Side-chain changes in a nanobody against a bacterial antibiotic biosynthesis monooxygenase

The target, a bacterial antibiotic biosynthesis monooxygenase: MFGLIGHITVQPGRRAELAAILLEGSDALPGCMSYVVAEDVADADGLWVTEVWTDQAAHRASLELPEVQASIARGRPLIVEFDQFHETRPLQVGSA

The starting nanobody: QVQLVESGGGMVQPGGSLRLSCAASGFTVGDNHMSWVRRAPGKGPEWVSTIISRTGETSYAESVEGRFTISRDNAKNTLYLQMNSLKPEDTALYYCAKEKVYGLFQRSEYWGQGTQVTVSS

Predicted complex (target, then binder):
Amino acid sequence: MFGLIGHITVQPGRRAELAAILLEGSDALPGCMSYVVAEDVADADGLWVTEVWTDQAAHRASLELPEVQASIARGRPLIVEFDQFHETRPLQVGSA
Amino acid sequence: QVQLVESGGGMVQPGGSLRLSCAASGFTVGDNHMSWVRRAPGKGPEWVSTIISRTGETSYAESVEGRFTISRDNAKNTLYLQMNSLKPEDTALYYCAKEKVYGLFQRSEYWGQGTQVTVSS
């Protein structure tokens, strides 16, 4: 499994708009096991994004999809900074 | 070895135009997300524009939208930034960058030494 955890600082007042772009993208991507967009409770302009993929190849293939690339182009102007970015190796995807 | 060499900067009056070039080697410009990033005096890096690999779709910072145009020439392996209606706040050192992309997360992987743009009367 291939995982990504990142934090985005969003243009002031634009967090809901960026979150909508992230959530309204392709939601049934091949190999995507989990995709969570969460508001940072400590920072009104912050978003956390957590992704789990079957493998890195599936994630790379998703980046070639035209609708994913369109979402990247739409979202980029709303982003001030990519504060944190972590590649992970998820051990389990399940419910508590 | 990846190299990026920016050129085309200079001094220009407000309202003027400049075209920046970025000659790339060690990779194919058209196969990568490419960006222009600028640093104004006393400030950190500010994203200006991106052109998406393969589709060629473009995006711009709100401060430059409608005035700047990013483009590429894959045969020359060169990235361009056409800058029109220049303002004093556009004064900065301009870098082209090869982006490493993780979905909406992007990180500038390589950039050159930059080319200076100065907008003053």

The site spans helices and strands of the target. With residues numbered sequentially along each chain, the binder's CDR3 lays Y102, L104, F105 and Q106 against a largely hydrophobic surface, while its CDR2 follows the target's helical stretch from E64 to P77. In the framework, W47 rests on target R76 and P77, and E62 pairs with target R14.

Structures and outcomes here are computed rather than measured, with each change judged by how a model rates the predicted interface. Every design is built on and compared with the best so far, called the parent.

Q: Binder R54 in CDR2 forms a salt bridge with target E64, and binder Q106 in CDR3 rests on target F82. What happens with R54Y and Q106I?

A: Predicted affinity is far lower, and the parent stays. The design has no reliable pose to inspect. Tyrosine cannot keep the salt bridge and isoleucine lacks glutamine's amide, but neither loss is tested alone.

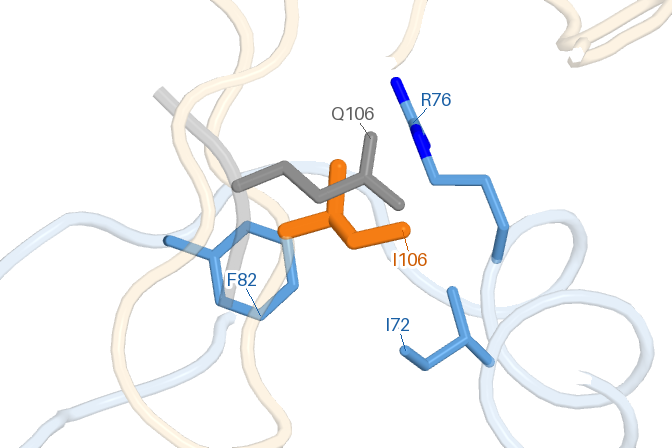
Q106I beside target I72, R76 and F82, with the old side chain gray, the new one orange and target residues blue. Each close-up shows one of several predicted models, with close polar atoms joined by dashes; only those that persist from model to model count as bonds in the text.

Q: Binder S53 in CDR2 only grazes target Q69. What if S53R joins Q106D, putting an acid beside target F82?

A: The calculation strongly disfavors the pair and cannot place it with confidence. Burying a charge by an aromatic ring may be costly, or the arginine may crowd CDR2.

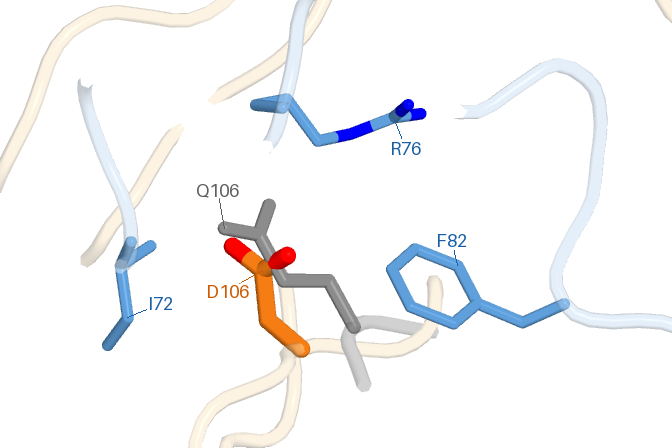
Q106D near target I72, R76 and F82.

Q: Binder Y102 in CDR3 lies against target L4, H59 and F85. How does Y102V fare alongside Q106M at target F82?

A: It ranks far worse, with no trustworthy pose. Valine may be too short to cover the surface that the ring reaches, though the methionine could share the blame.

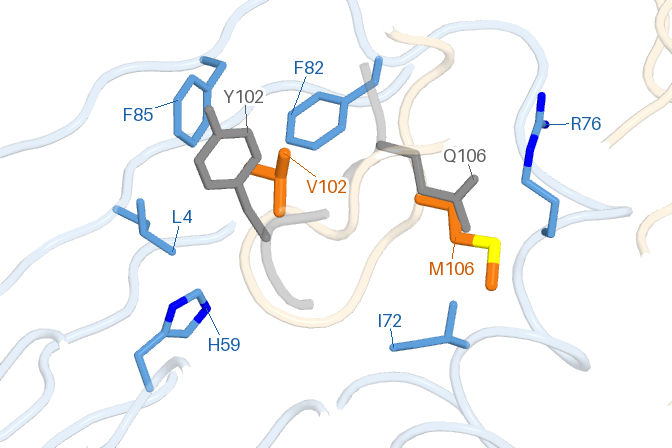
Y102V and Q106M with target L4, H59, F82 and F85.

Q: Y102F removes the hydroxyl from that same ring, and L104F enlarges a CDR3 residue touching target L22 and I72. Where does this design rank?

A: About level with the parent, which is kept. Binder F102 holds on to target F85 alone, while F104 adds target S71. A loss may offset a gain, or both changes may matter little.

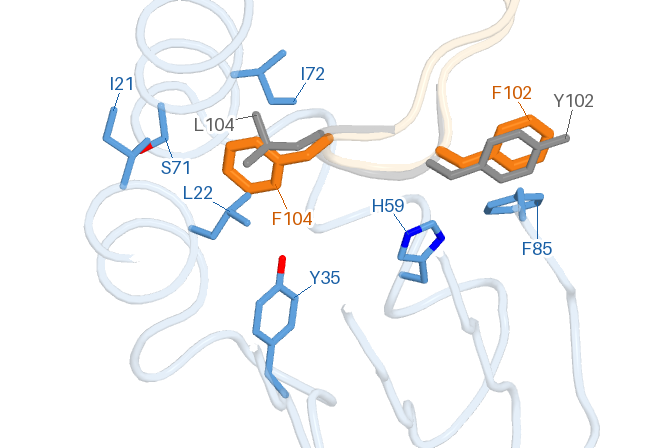
Y102F and L104F among target L22, H59, S71, I72 and F85.

Q: Binder V101 in CDR3 brushes target L63 and I72. What comes of V101N together with R54P, which replaces the partner of target E64?

A: Predicted affinity is essentially unchanged, and neither change is adopted. Binder P54 skims target E64 and Q69, and N101 skims target L63. The salt bridge appears dispensable here, perhaps because water competes for both charges.

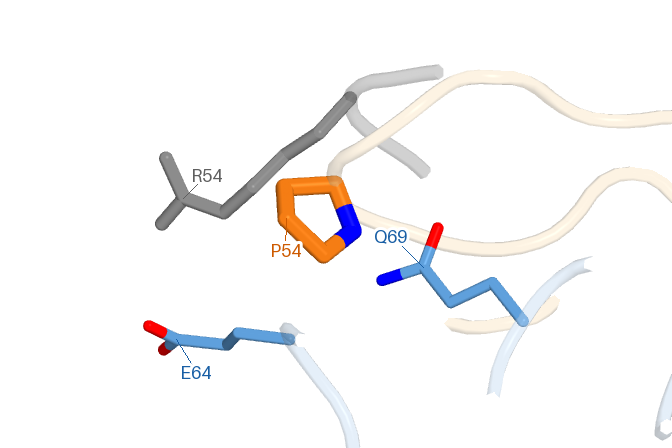
R54P next to target E64 and Q69.

Q: Binder S59 in CDR2 sits against target A73 and P77. What if S59L is the change that accompanies V101N?

A: This design scores below the parent, and its placement is uncertain. Since V101N is tolerated alongside R54P, suspicion falls on the leucine, whose branched shape may fit poorly against the helix.

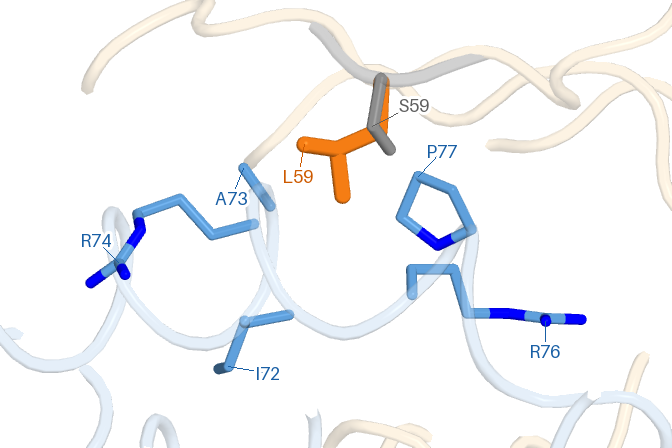
S59L laid onto the parent's pose, near target A73, R76 and P77.

Q: Return to the binder's contacts with target E64 and F82. How does R54P do when paired with Q106F?

A: It ranks far worse, and no dependable pose emerges. Given the earlier tolerance of proline, phenylalanine is the likelier cause, at least in this combination and on this parent.

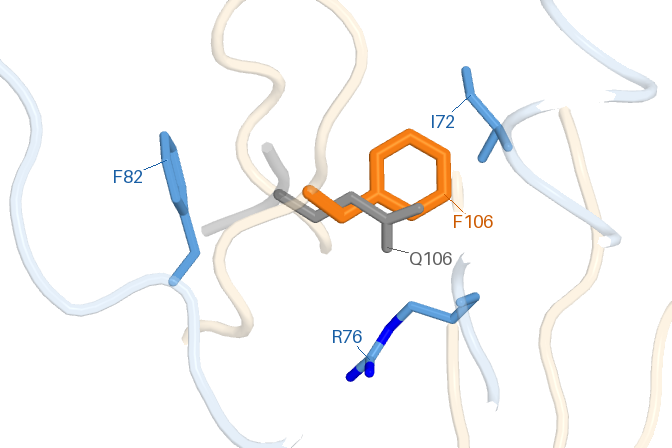
Q106F with target I72, R76 and F82.

Q: Binder T55 in CDR2 hydrogen-bonds to target Q69, and S59 meets target A73 and P77. What do the hydrophobic replacements T55I and S59M bring?

A: The design scores about the same, so the parent stands. Binder I55 touches target Q69 without the hydrogen bond, M59 reaches target I72, A73 and R76, and binder E57 loses target A73. Position 59 can apparently house a larger side chain, perhaps because methionine is flexible.

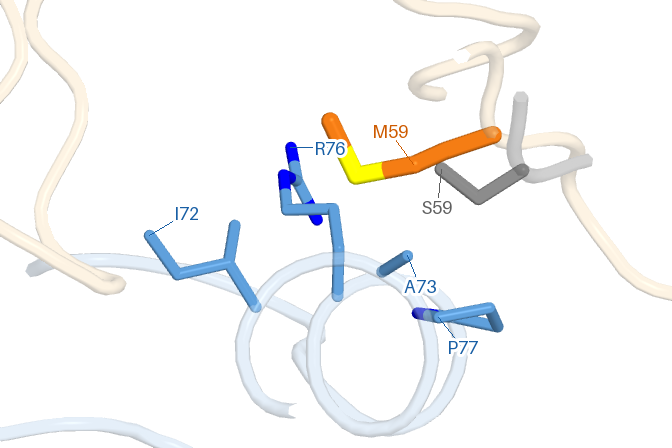
S59M against target I72, A73, R76 and P77.

Q: Binder E57 in CDR2 lies over target A70 and A73. What is the effect of E57Y, with Q106L at the contact with target F82?

A: Predicted affinity is lower. The pose is too uncertain for contacts to explain why, and either the bulky ring or the leucine could be responsible.

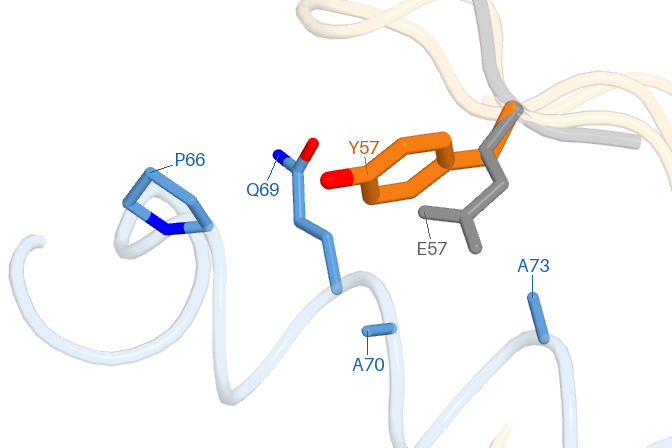
E57Y beside target P66, Q69, A70 and A73.

Q: Binder F105 in CDR3 nestles among target strand residues G6, H7, I8, V49, F82 and F85. What follows from F105N, plus T55H at the hydrogen bond to target Q69?

A: The pair falls far below the parent and has no convincing pose. A small polar amide is probably a poor match for this hydrophobic patch, although the histidine may contribute.

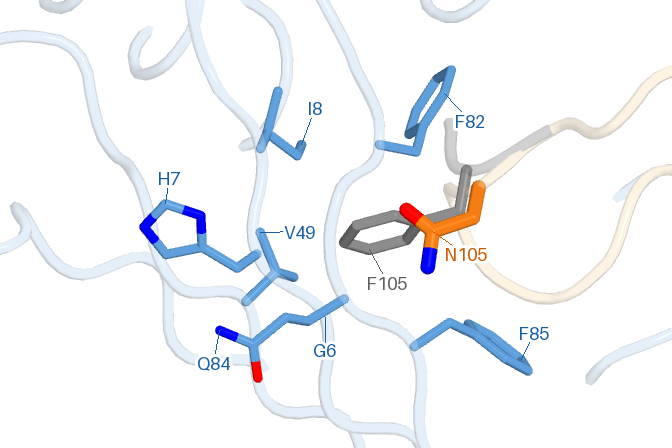
F105N among target G6, I8, V49, F82 and F85.

Q: Y102S replaces the ring at target L4, H59 and F85, while Q106R brings a positive charge toward target F82. How does the calculation respond?

A: It heavily disfavors the design and leaves its position unresolved. As with valine, losing the ring at 102 is a plausible cause, but again a change at 106 clouds the reading.

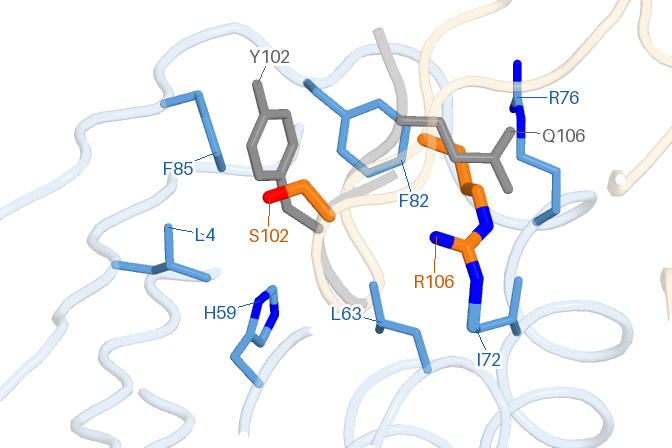
Y102S and Q106R with target L4, H59, R76, F82 and F85.

Q: Binder E57 touches target A70 and A73, and binder L104 touches target L22 and I72. What about E57I with L104F?

A: Predicted affinity is far higher, and this design becomes the parent. Both positions keep their contacts, with I57 adding target Q69 and F104 adding target I21 and S71. Isoleucine probably suits the alanine methyl groups better than a carboxylate does, and the ring reaches further between the helices. L104F gives no gain when paired with Y102F, which hints at E57I, but neither change is isolated.

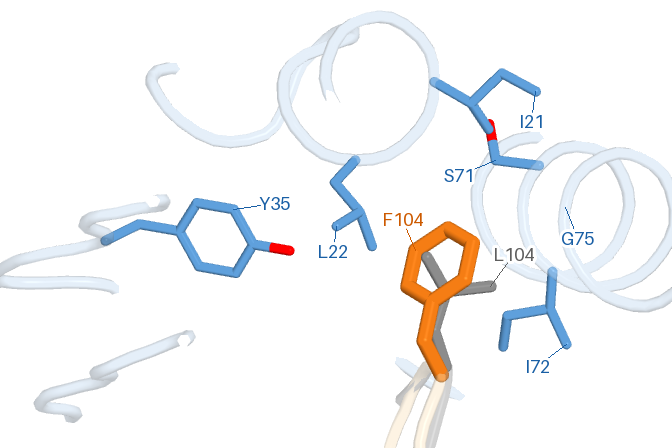
L104F among target I21, L22, S71 and I72.

Q: In this parent, binder I52 in CDR2 contacts target Q69 and A73, and G103 in CDR3 lightly touches target H59, L63 and I72. How does a design with I52T and G103I compare?

A: It ranks worse and is dropped. Binder T52 keeps only target Q69, while I103 presses on target W53, H59, L63 and V68. Binder S53 also gains a hydrogen bond to target Q69, and Y102 gains contact with target H59. These additions do not explain the decline; the loop may need glycine's flexibility, or the smaller residue at 52 may cost packing.

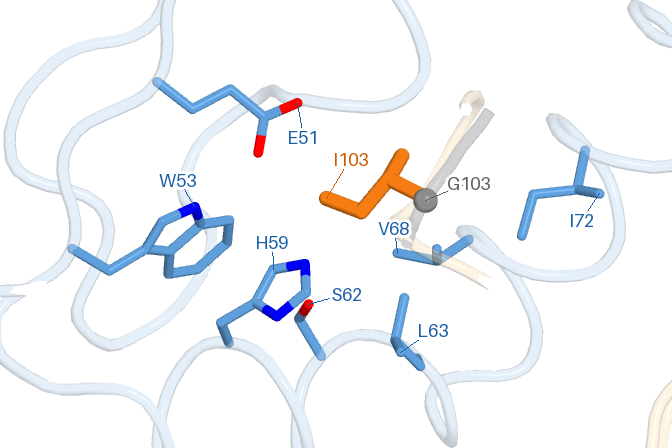
G103I near target W53, H59, L63 and V68.

Q: Suppose that glycine takes the change G103L, while R54Y replaces the salt bridge to target E64. What then?

A: The design scores far below the parent. Binder Y54 finds no lasting contact. L103 meets target E51 and L63, with a backbone hydrogen bond to target H59. Binder Y102 also picks up H59, but F104 loses target I21. The leucine may shift CDR3 in its seat, though R54Y could also be costly.

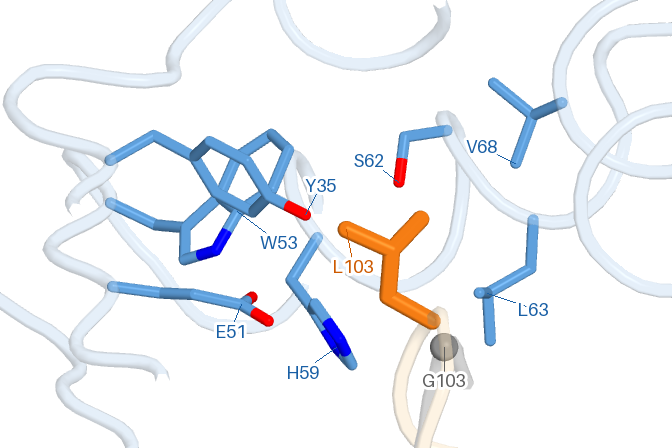
G103L beside target E51, H59 and L63.

Q: Binder H33 in CDR1 makes no consistent contact, while F104 lies against target I21, L22, S71 and I72. What do H33W and F104H do?

A: The calculation favors them, and both pass into a new parent. Binder W33 settles on target Q69 and I72. H104 gives up target I21, keeps L22 and I72, and hydrogen-bonds to S71. The gain may come from the large indole bringing CDR1 into the interface, from a polar partner for the serine, or from both.

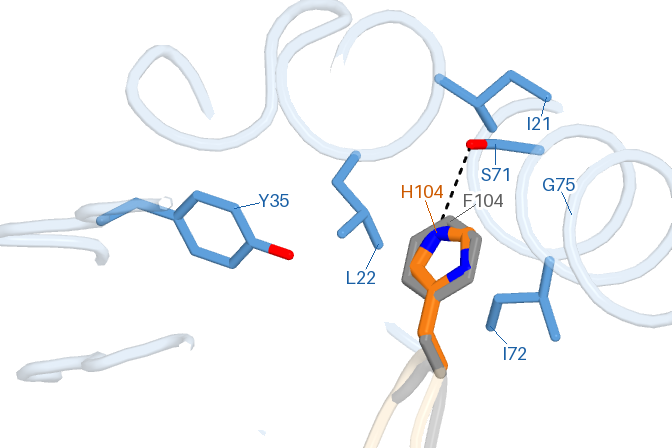
F104H with target I21, L22, S71 and I72.

Q: Binder G103 sits lightly against target H59, L63 and I72, and binder F105 covers target G6, H7, I8, V49, F82 and F85. What if G103F and F105V move the ring from one position to the other?

A: Predicted affinity is lower, so the parent is retained. Binder F103 reaches target L29, Y35, E51, W53 and V68 and makes a backbone hydrogen bond to target H59. However, V105 holds only target F82 and F85, and binder H104 loses its hydrogen bond to target S71. The new packing apparently fails to repay a less filled patch, a disturbed loop, or both.

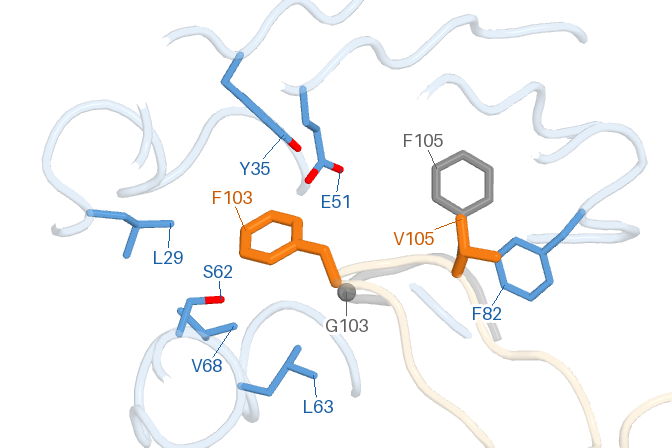
G103F and F105V with target L29, Y35, E51, V68 and F82.

Q: Binder H104 touches target L22 and I72 and hydrogen-bonds to S71, while binder Q106 rests on target F82. Where do H104F and Q106F leave the design?

A: Roughly even with the parent, which remains. Binder F104 trades the hydrogen bond for packing that extends to target I21 and I79. F106 touches target I72, R76 and F82, and binder S59 gains a hydrogen bond to the backbone of target A73. Packing may offset the lost polar contact, and this parent may absorb Q106F more easily than the start does.

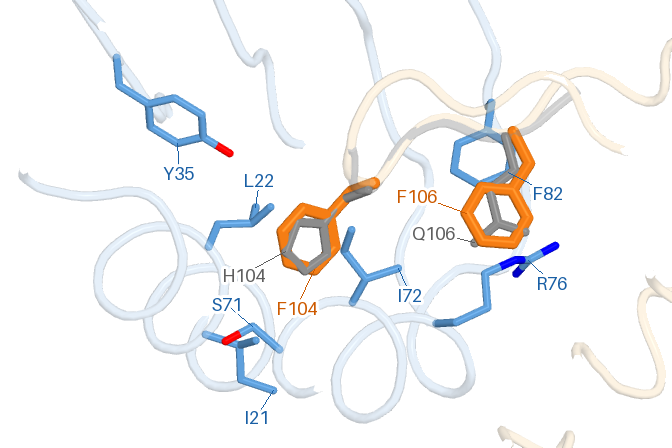
H104F and Q106F among target I21, L22, S71, I72, R76 and F82.

Q: Consider again binder F105 on the target's strands and its neighbor Q106 on target F82. How do F105I and Q106I fare?

A: The calculation shows no real preference, and the parent stays. Binder I105 keeps target G6, I8, F82 and F85 but lets go of H7 and V49. I106 still meets target F82, and binder S59 again gains a hydrogen bond to the backbone of target A73. In this setting, a sizeable aliphatic side chain seems able to stand in for the ring at 105.

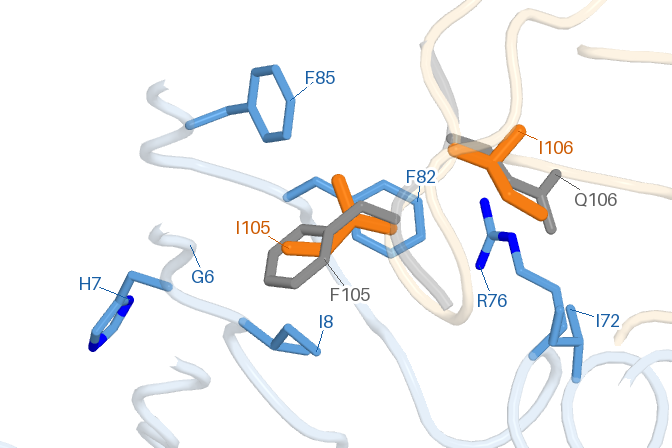
F105I and Q106I near target G6, H7, I8, F82 and F85.

The best design carries H33W, E57I and L104H relative to the start, and its predicted affinity is far higher, with a confidently modelled interface. Its sequence: QVQLVESGGGMVQPGGSLRLSCAASGFTVGDNWMSWVRRAPGKGPEWVSTIISRTGITSYAESVEGRFTISRDNAKNTLYLQMNSLKPEDTALYYCAKEKVYGHFQRSEYWGQGTQVTVSS

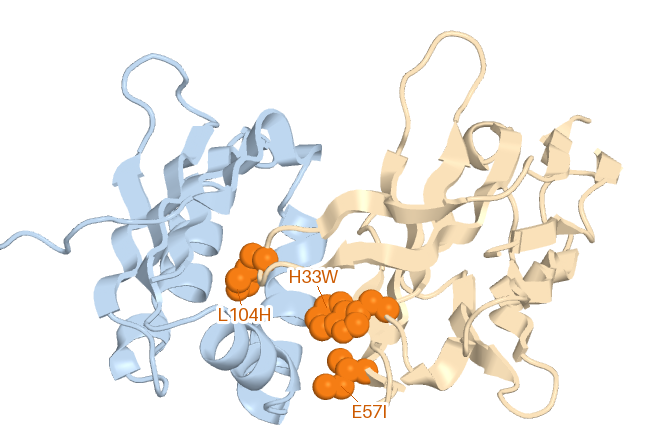
The whole final complex, with the target pale blue, the binder pale orange and the side chains that differ from the start as orange spheres.

What, then, does this target want from a binder? Because the changes come in pairs, each preference is an inference. The predictions favor a CDR3 with a large hydrophobic residue at 105 against the target's strands, an aromatic ring at 102 by target F85, and glycine at 103. At 104 they favor a ring between target L22 and I72, either histidine bonding to target S71 or phenylalanine packing more widely. Glutamine is the safest choice at 106: every replacement on the starting design belongs to a disfavored pair, although phenylalanine and isoleucine are tolerated on the last parent.

Along the target helix bearing Q69, I72 and A73, the predictions favor tryptophan at binder position 33 and isoleucine at 52 and 57, with serine or methionine at 59. Framework W47 and E62 keep their contacts but go untested, while the polar bonds of binder R54 and T55 appear replaceable. The designs the calculation disfavors suggest avoiding a small or polar residue at 105, loss of the ring at 102, bulk at 103, a charge at 106, leucine at 59, and tyrosine at 54 or 57.